# Editing a minibinder against 5-carboxymethyl-2-hydroxymuconate Delta-isomerase

The target was 5-carboxymethyl-2-hydroxymuconate Delta-isomerase from Alphaproteobacteria.

Target sequence: MAHAIVEYSENIENIINLQDLIDKIHQCCLETGVFPAQGMRTRGVKRELFRVGNVNEEAFFVHIQIKMGPGRKENEKQRAMEEIFSVLELETENLRKKAPVALSIEVNELPEKLRINNNNLRDFNSIS

Starting binder: GEARALREMLAAIADYERRVRDDARSPSDVTRLVYLMFKDLRAIVKRNGLDPEFRGEVADEILEFMALARARKAELAQ

Structure prediction before any mutation:
Amino acid sequence: MAHAIVEYSENIENIINLQDLIDKIHQCCLETGVFPAQGMRTRGVKRELFRVGNVNEEAFFVHIQIKMGPGRKENEKQRAMEEIFSVLELETENLRKKAPVALSIEVNELPEKLRINNNNLRDFNSIS
Amino acid sequence: GEARALREMLAAIADYERRVRDDARSPSDVTRLVYLMFKDLRAIVKRNGLDPEFRGEVADEILEFMALARARKAELAQ
Repeated sequence: MAHAIVEYSENIENIINLQDLIDKIHQCCLETGVFPAQGMRTRGVKRELFRVGNVNEEAFFVHIQIKMGPGRKENEKQRAMEEIFSVLELETENLRKKAPVALSIEVNELPEKLRINNNNLRDFNSIS
Repeated sequence: GEARALREMLAAIADYERRVRDDARSPSDVTRLVYLMFKDLRAIVKRNGLDPEFRGEVADEILEFMALARARKAELAQ
């Protein structure tokens, strides 16, 4: 079980194709090899109410929270995080050249026992 | 085989380190180089049928590269 939650300021949706960004982040997560392909859920969360920094210009943010099962070493998580973040940086590059944008990513481990996961995606697999 | 592919990945990382150090002129240049480095490594993994998870010396060099890239981006932003 793994989640990628792409939280973003509403004002970005008219500038960046958010579904395209979600698809690219999802594909990157799969390519890292550290997340189960049929257990990966990648989604957008729009924030209509927000404030970014203390600047005079209109500002934007994107934050990625990765939630993954326990048992990985810190360096393994670090490498995956860096690779995923590189996609976000590239996809926002043009906006960041002309506007204030706050980008961030974090990786959190899910509890070993205090979670429930029930999915049947492997029964319908398209394996790469 | 696999030993050759690992050497190819290490060589690619080293080449991108030189480009970040010597060729990048803006933070955007560094951003593009980081992305291209990962894409080139993924291409090597795919065409050689390797485990997609980076391990060993390649894994260590990626983290060192990322530290270098962050430092260089900060320098160029000044």

All structures and changes in binding were predicted by computation, and none was checked by experiment.

## Step 1: Arg42Tyr

Arg42Tyr was strongly disfavored by the calculation, so the starting binder remained the template, the best design so far. Arg42, on binder helix 2, had rested against target Glu31 and Thr32, hydrogen-bonded to the Glu31 backbone and formed a salt bridge with target Glu83. The tyrosine variant could not be placed reliably, perhaps because nothing compensated for those polar contacts.

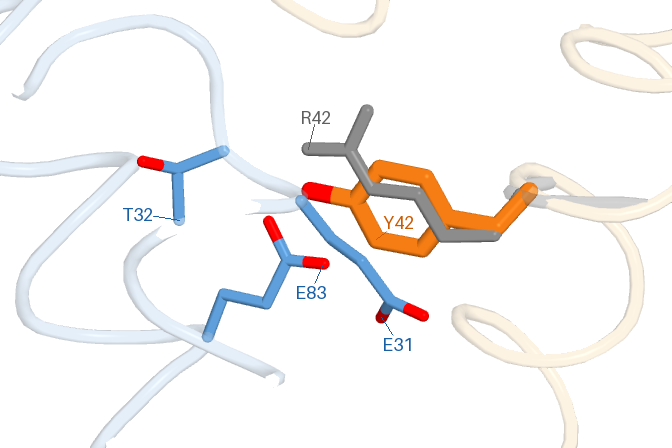
Arg42Tyr laid onto the template's pose, with the old side chain gray, the new one orange and target Glu31, Thr32 and Glu83 blue. Only one of the repeated predictions is pictured each time, with dashes for its possible hydrogen bonds; a bond that most other predictions lack is treated as absent in the text.

## Step 2: Phe38Lys

The calculation strongly disfavored Phe38Lys. The helix 2 phenylalanine had lain against target Glu82, Glu83 and Ser86. Lysine might seem suited to those acids, but it left the binding mode uncertain, suggesting that a broad ring mattered more here than complementary charge.

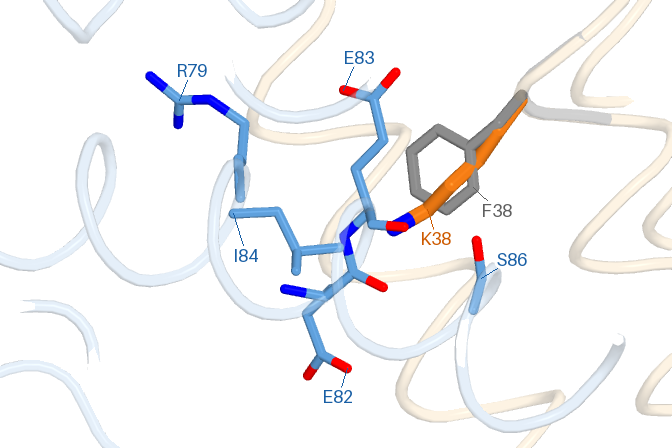
Phe38Lys overlaid on the template's pose, near target Glu82, Glu83 and Ser86.

## Step 3: Ser28Glu

Ser28Glu was disfavored by the calculation. Ser28, on binder helix 2, had touched target Glu93. The variant had no dependable placement, though repulsion between the two glutamates was a plausible cause of the setback.

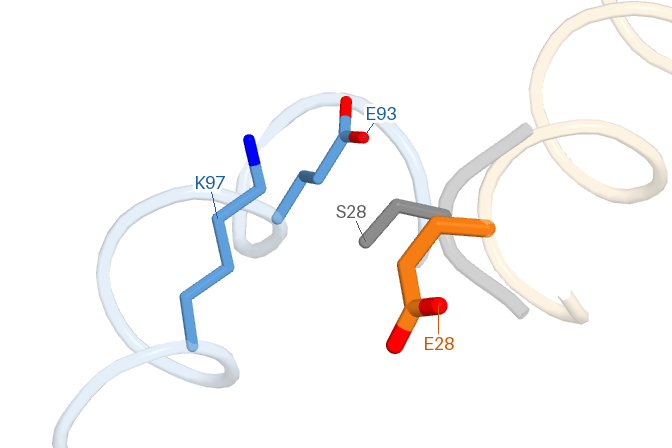
Ser28Glu with target Glu93 and Lys97.

## Step 4: Arg32Tyr

The calculation disfavored Arg32Tyr. This helix 2 arginine had leaned on target Glu93 and formed a salt bridge with it, despite the nearby positive charge of target Lys97. Tyrosine's contacts were unresolved, but a neutral ring could not have kept that bridge, which may explain the result.

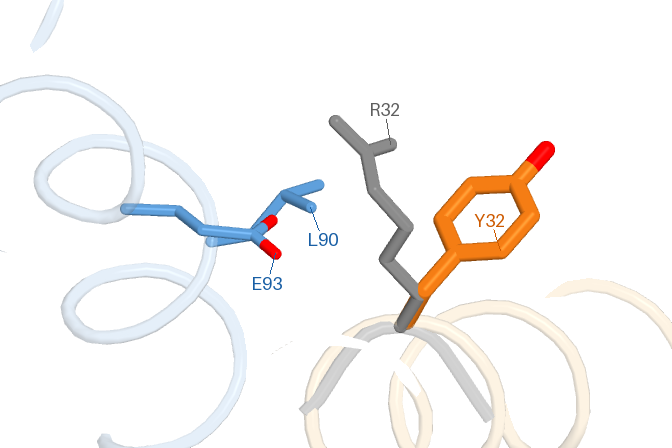
Arg32Tyr with target Leu90 and Glu93.

## Step 5: Met66His

Met66His, on binder helix 3, was heavily disfavored by the calculation. Methionine had fitted against target Glu82, whereas histidine gave no trustworthy complex. A rigid, polar ring may have been a poor substitute for a flexible, nonpolar chain.

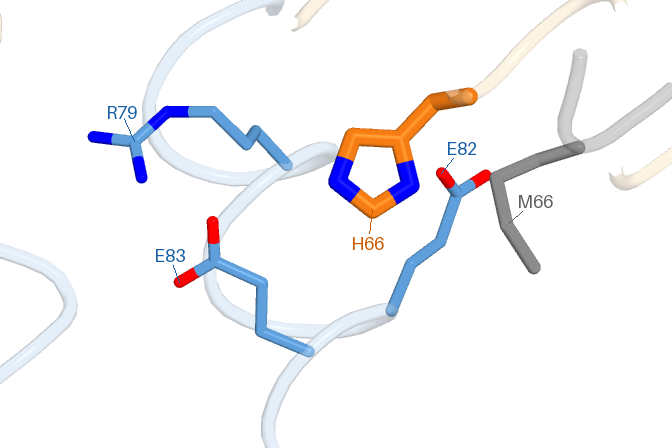
Met66His with target Arg79, Glu82 and Glu83.

## Step 6: Arg70Lys

Arg70Lys was disfavored in the calculation. Arg70, on binder helix 3, had made a salt bridge with target Glu82. Lysine kept the charge but left the placement uncertain, so arginine's longer reach or forked hydrogen-bonding tip probably mattered too.

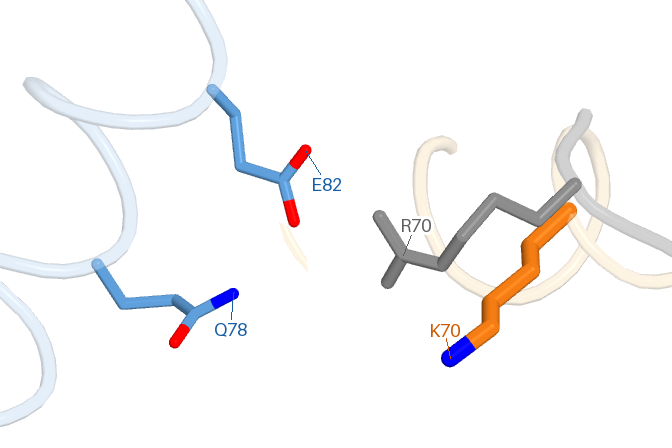
Arg70Lys with target Gln78 and Glu82.

## Step 7: Pro52Thr

The calculation disfavored Pro52Thr. Pro52 had sat against target Gly33, early in binder helix 3, and the variant's contacts could not be assigned. Proline restricts the backbone and may have helped shape the beginning of this helix.

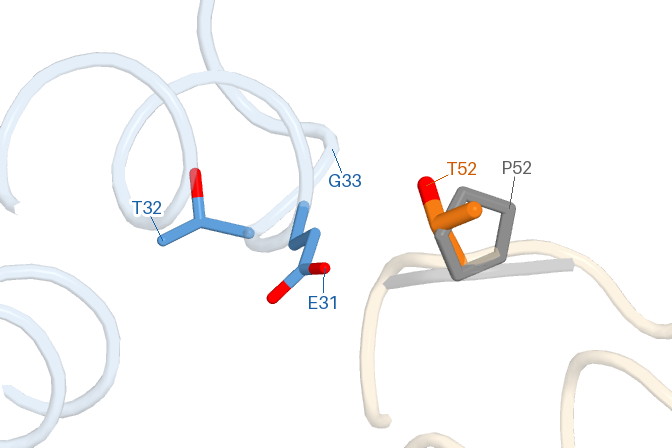
Pro52Thr with target Glu31, Thr32 and Gly33.

## Step 8: Met66Phe

Met66Phe came out disfavored by the calculation. Phenylalanine preserved the nonpolar character of the side chain that had met target Glu82, yet no convincing complex emerged. Hydrophobicity alone was apparently insufficient without methionine's slim, adaptable shape.

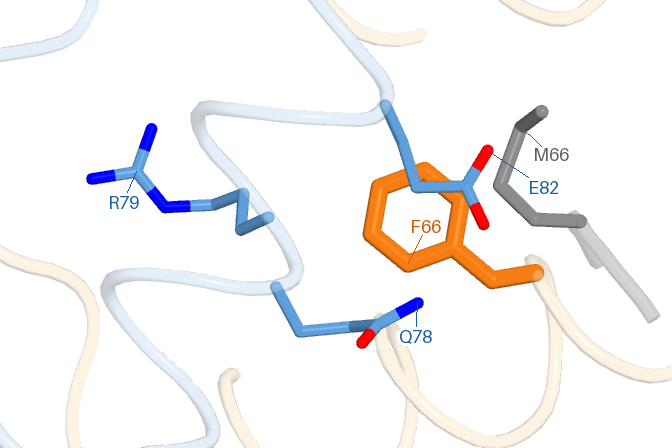
Met66Phe with target Gln78, Arg79 and Glu82.

## Step 9: Lys46Arg

Lys46Arg was neither favored nor disfavored by the calculation, and the template kept lysine. Both side chains reached from binder helix 2 to form a salt bridge with target Glu31, suggesting that either positive group could serve.

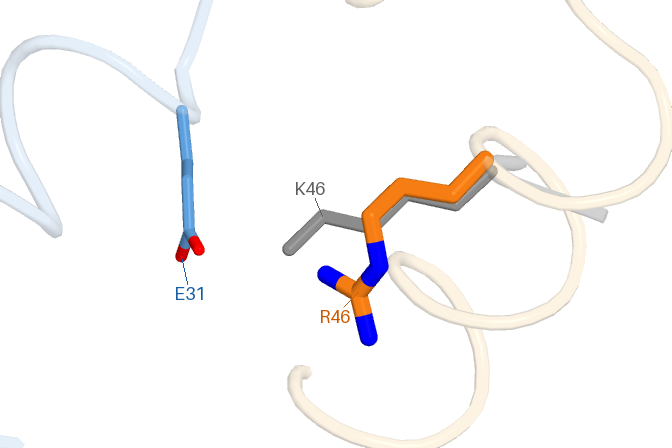
Lys46Arg with target Glu31.

## Step 10: Phe54His

The calculation disfavored Phe54His. Phe54, on binder helix 3, had been linked to target Arg79 by a backbone hydrogen bond. Histidine could in principle keep such a bond, and its placement was unreliable, so the contacts did not explain the result.

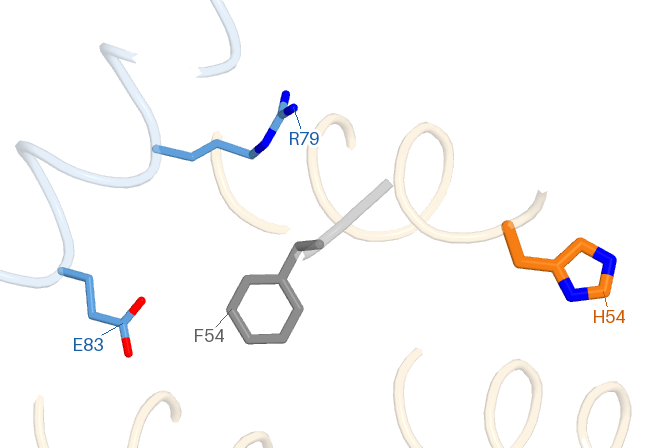
Phe54His superimposed on the template's pose, with target Arg79 and Glu83.

## Step 11: Met66Lys

Met66Lys was strongly disfavored by the calculation. Lysine offered a charge opposite to target Glu82, but no well-defined complex resulted. Both polar replacements fared worse than phenylalanine, suggesting that methionine's value lay in nonpolar packing, which even a glutamate offers along its carbon stem.

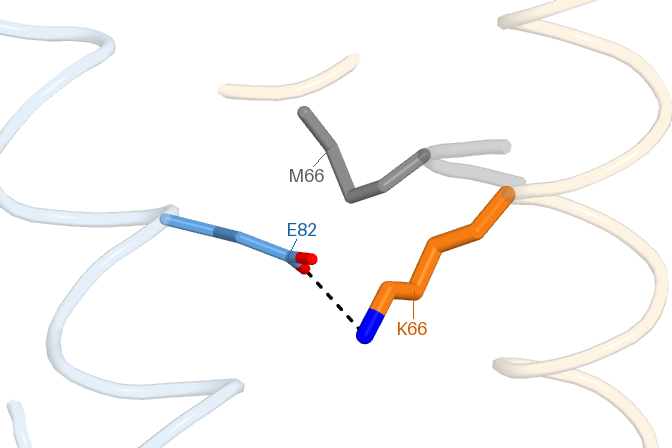
Met66Lys with target Glu82.

## Step 12: Arg70Leu

The calculation heavily disfavored Arg70Leu. Leucine could not replace the salt bridge to target Glu82, and the binder's position became uncertain. Lysine had cost less, consistent with positive charge supplying part of arginine's contribution.

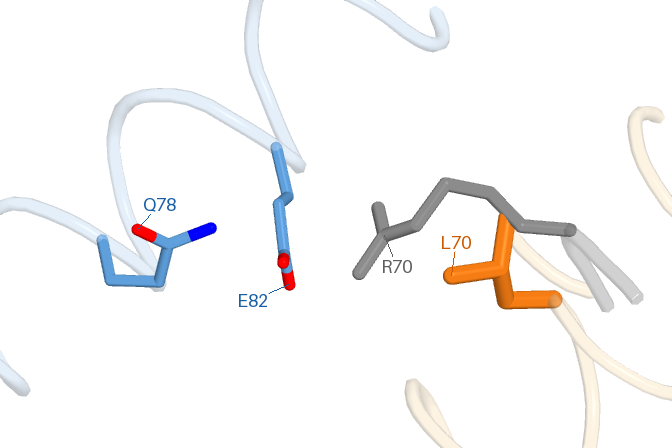
Arg70Leu with target Gln78 and Glu82.

## Step 13: Arg55Lys

Arg55Lys was disfavored by the calculation, leaving the template unchanged. Arg55, on binder helix 3, had been close to the like charge of target Arg72. The lysine variant had no credible placement, and the contacts offered no clear explanation.

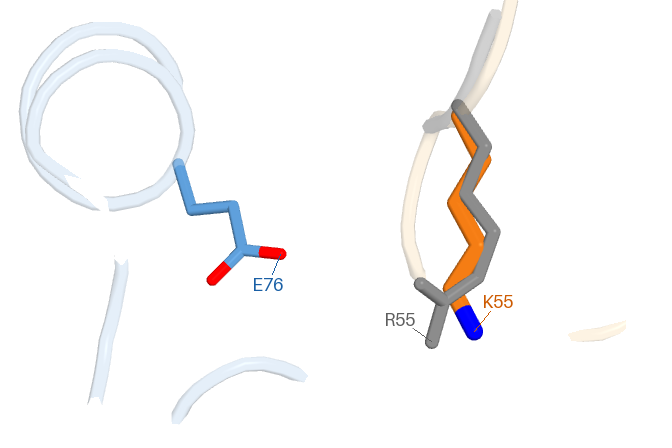
Arg55Lys with target Glu76.

## Step 14: Ala59Ser

Ala59Ser was strongly favored by the calculation and entered the template. On binder helix 3, alanine had simply touched target Arg79. Serine nestled against target Asn75 and Arg79 and hydrogen-bonded to Glu76 and Arg79. Its hydroxyl probably helped by engaging this polar patch with little added bulk.

Contacts also changed elsewhere. Binder Arg42 exchanged its backbone hydrogen bond to target Glu31 for a salt bridge, while binder Arg55 bonded to that backbone and approached the positive target Arg79. Packing was lost between binder Arg32 and target Glu93, and between binder Pro52 and target Gly33.

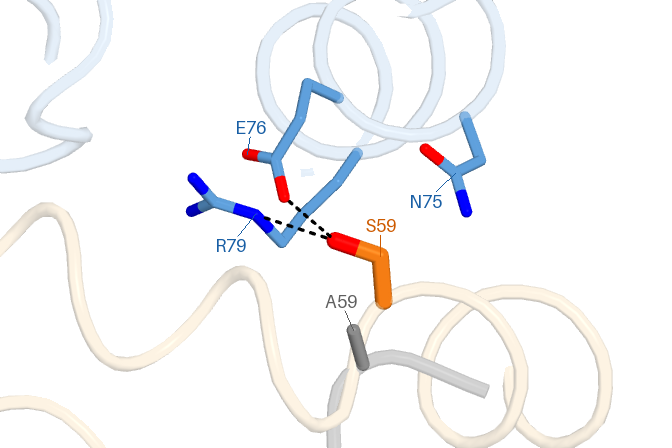
Ala59Ser with target Asn75, Glu76 and Arg79.

## Step 15: Lys73Arg

Against the new template, the calculation strongly disfavored Lys73Arg. Both side chains formed a salt bridge from binder helix 3 to target Glu89, so the local contact did not explain it. The cost may have arisen farther away, where target Glu31 lost its salt bridge to binder Arg42 and its hydrogen bond to binder Arg55, and binder Glu53 neared the like-charged target Glu76.

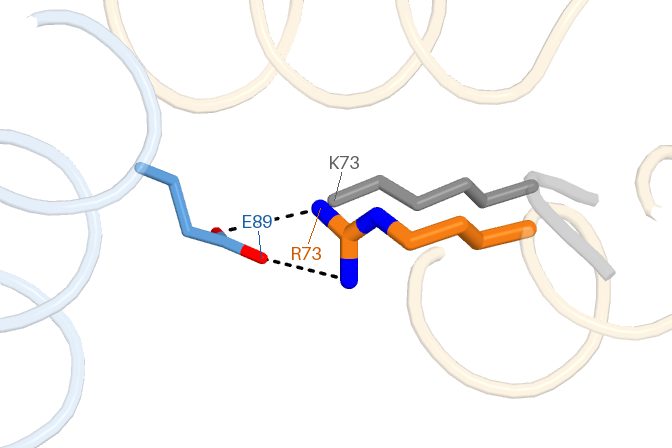
Lys73Arg with target Glu89.

## Step 16: Tyr35Gln

Tyr35Gln was sharply disfavored by the calculation. The helix 2 tyrosine had covered target Leu90, whereas glutamine only grazed target Glu58 in a shifted complex. Binder Ser28 and Thr31 also lost their respective contacts with target Glu93 and Glu89. The ring's hydrophobic contact had probably held this helix in place.

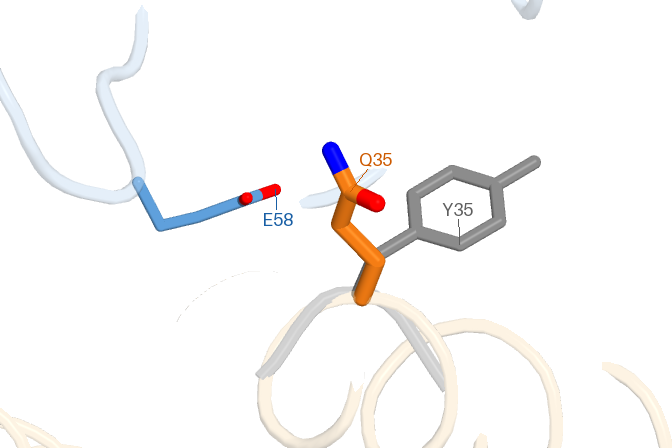
Tyr35Gln with target Glu58, the template laid onto the variant's pose.

## Step 17: Arg42Trp

The calculation was essentially indifferent to Arg42Trp, and arginine stayed. Tryptophan still lay against target Glu31 but gave up the salt bridges to it and to target Glu83. Binder Lys39 now paired with Glu31, possibly compensating. Because the template had changed since Arg42Tyr, the two rings could not be compared directly.

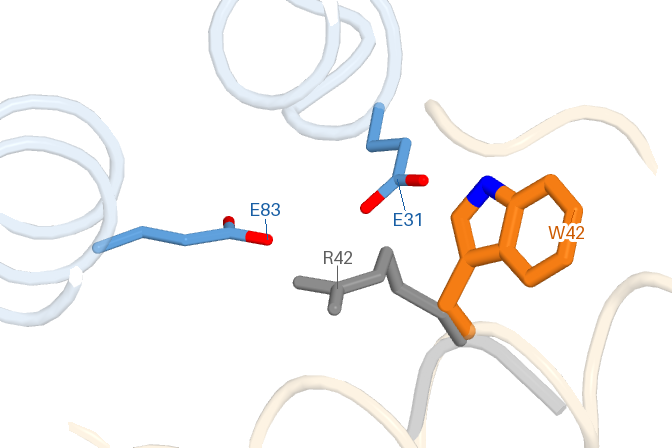
Arg42Trp with target Glu31 and Glu83.

## Step 18: Arg32Trp

Arg32Trp was strongly disfavored by the calculation. It removed the salt bridge to target Glu93 and left the binding mode unresolved. As with tyrosine, that loss seemed to outweigh any relief of repulsion from target Lys97, and the larger ring may have added a steric cost.

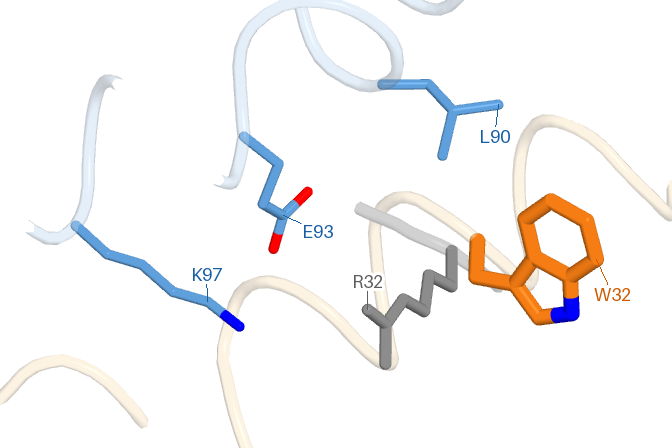
Arg32Trp with target Leu90, Glu93 and Lys97.

## Step 19: Arg55Lys

On the template containing Ser59, Arg55Lys was favored by the calculation and was kept. Arg55 had by now formed hydrogen bonds to the backbones of target Glu31 and Thr32 and a salt bridge with target Glu83, close to target Arg79. Lysine retained all of this except the Thr32 bond, so the contacts did not account for the gain. The reversal from step 13 suggested that Ala59Ser had brought position 55 into surroundings better suited to lysine.

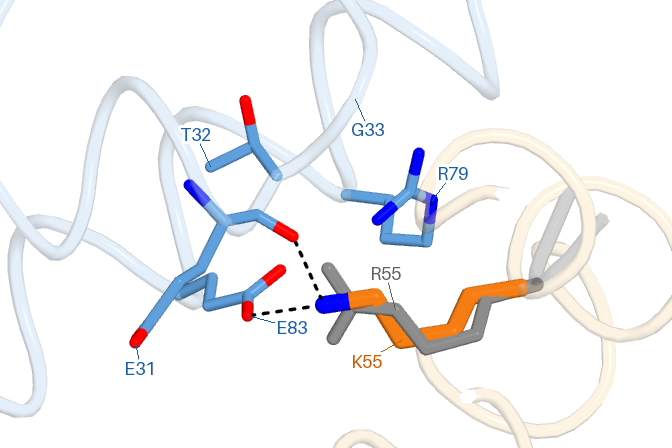
Arg55Lys with target Glu31, Thr32, Arg79 and Glu83.

## The final design

The best design was Ala59Ser/Arg55Lys, which the calculation strongly favored over the start and modelled with a confident interface.

Final sequence: GEARALREMLAAIADYERRVRDDARSPSDVTRLVYLMFKDLRAIVKRNGLDPEFKGEVSDEILEFMALARARKAELAQ

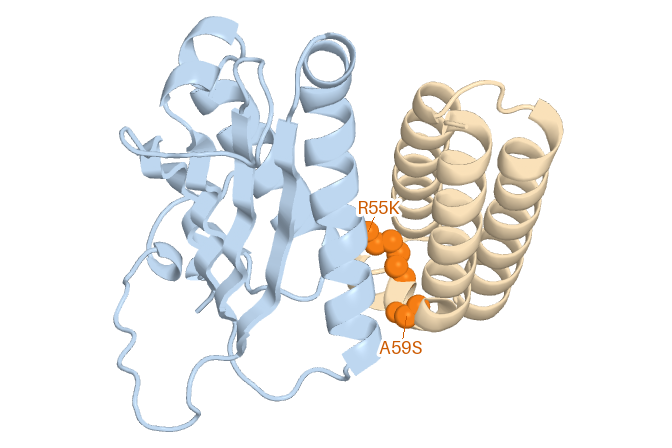
The whole complex, with the target pale blue, the binder pale orange and the Ala59Ser/Arg55Lys side chains as orange spheres.

## What this target wanted from a binder

The predictions favored positive side chains facing the target's glutamates: binder Arg42 at Glu31 and Glu83, Lys55 at Glu83, Arg70 at Glu82 and Lys73 at Glu89. Arginine and lysine were interchangeable at binder position 46 but not at 70 or 73, and lysine was preferred at 55 only alongside Ser59. Position 42 also tolerated tryptophan with Ser59 present.

They also favored aromatic or nonpolar packing, with binder Tyr35 on target Leu90, Phe38 across target Glu82, Glu83 and Ser86, and Met66 on target Glu82. The largest predicted gain came from a small hydroxyl side chain at binder position 59, hydrogen-bonded to target Glu76 and Arg79.

The predictions argued against polar replacements at binder positions 35, 38 and 66, even positive ones facing acids. They likewise disfavored rings at 32 and 66, glutamate at 28, leucine at 70, threonine at 52 and histidine at 54.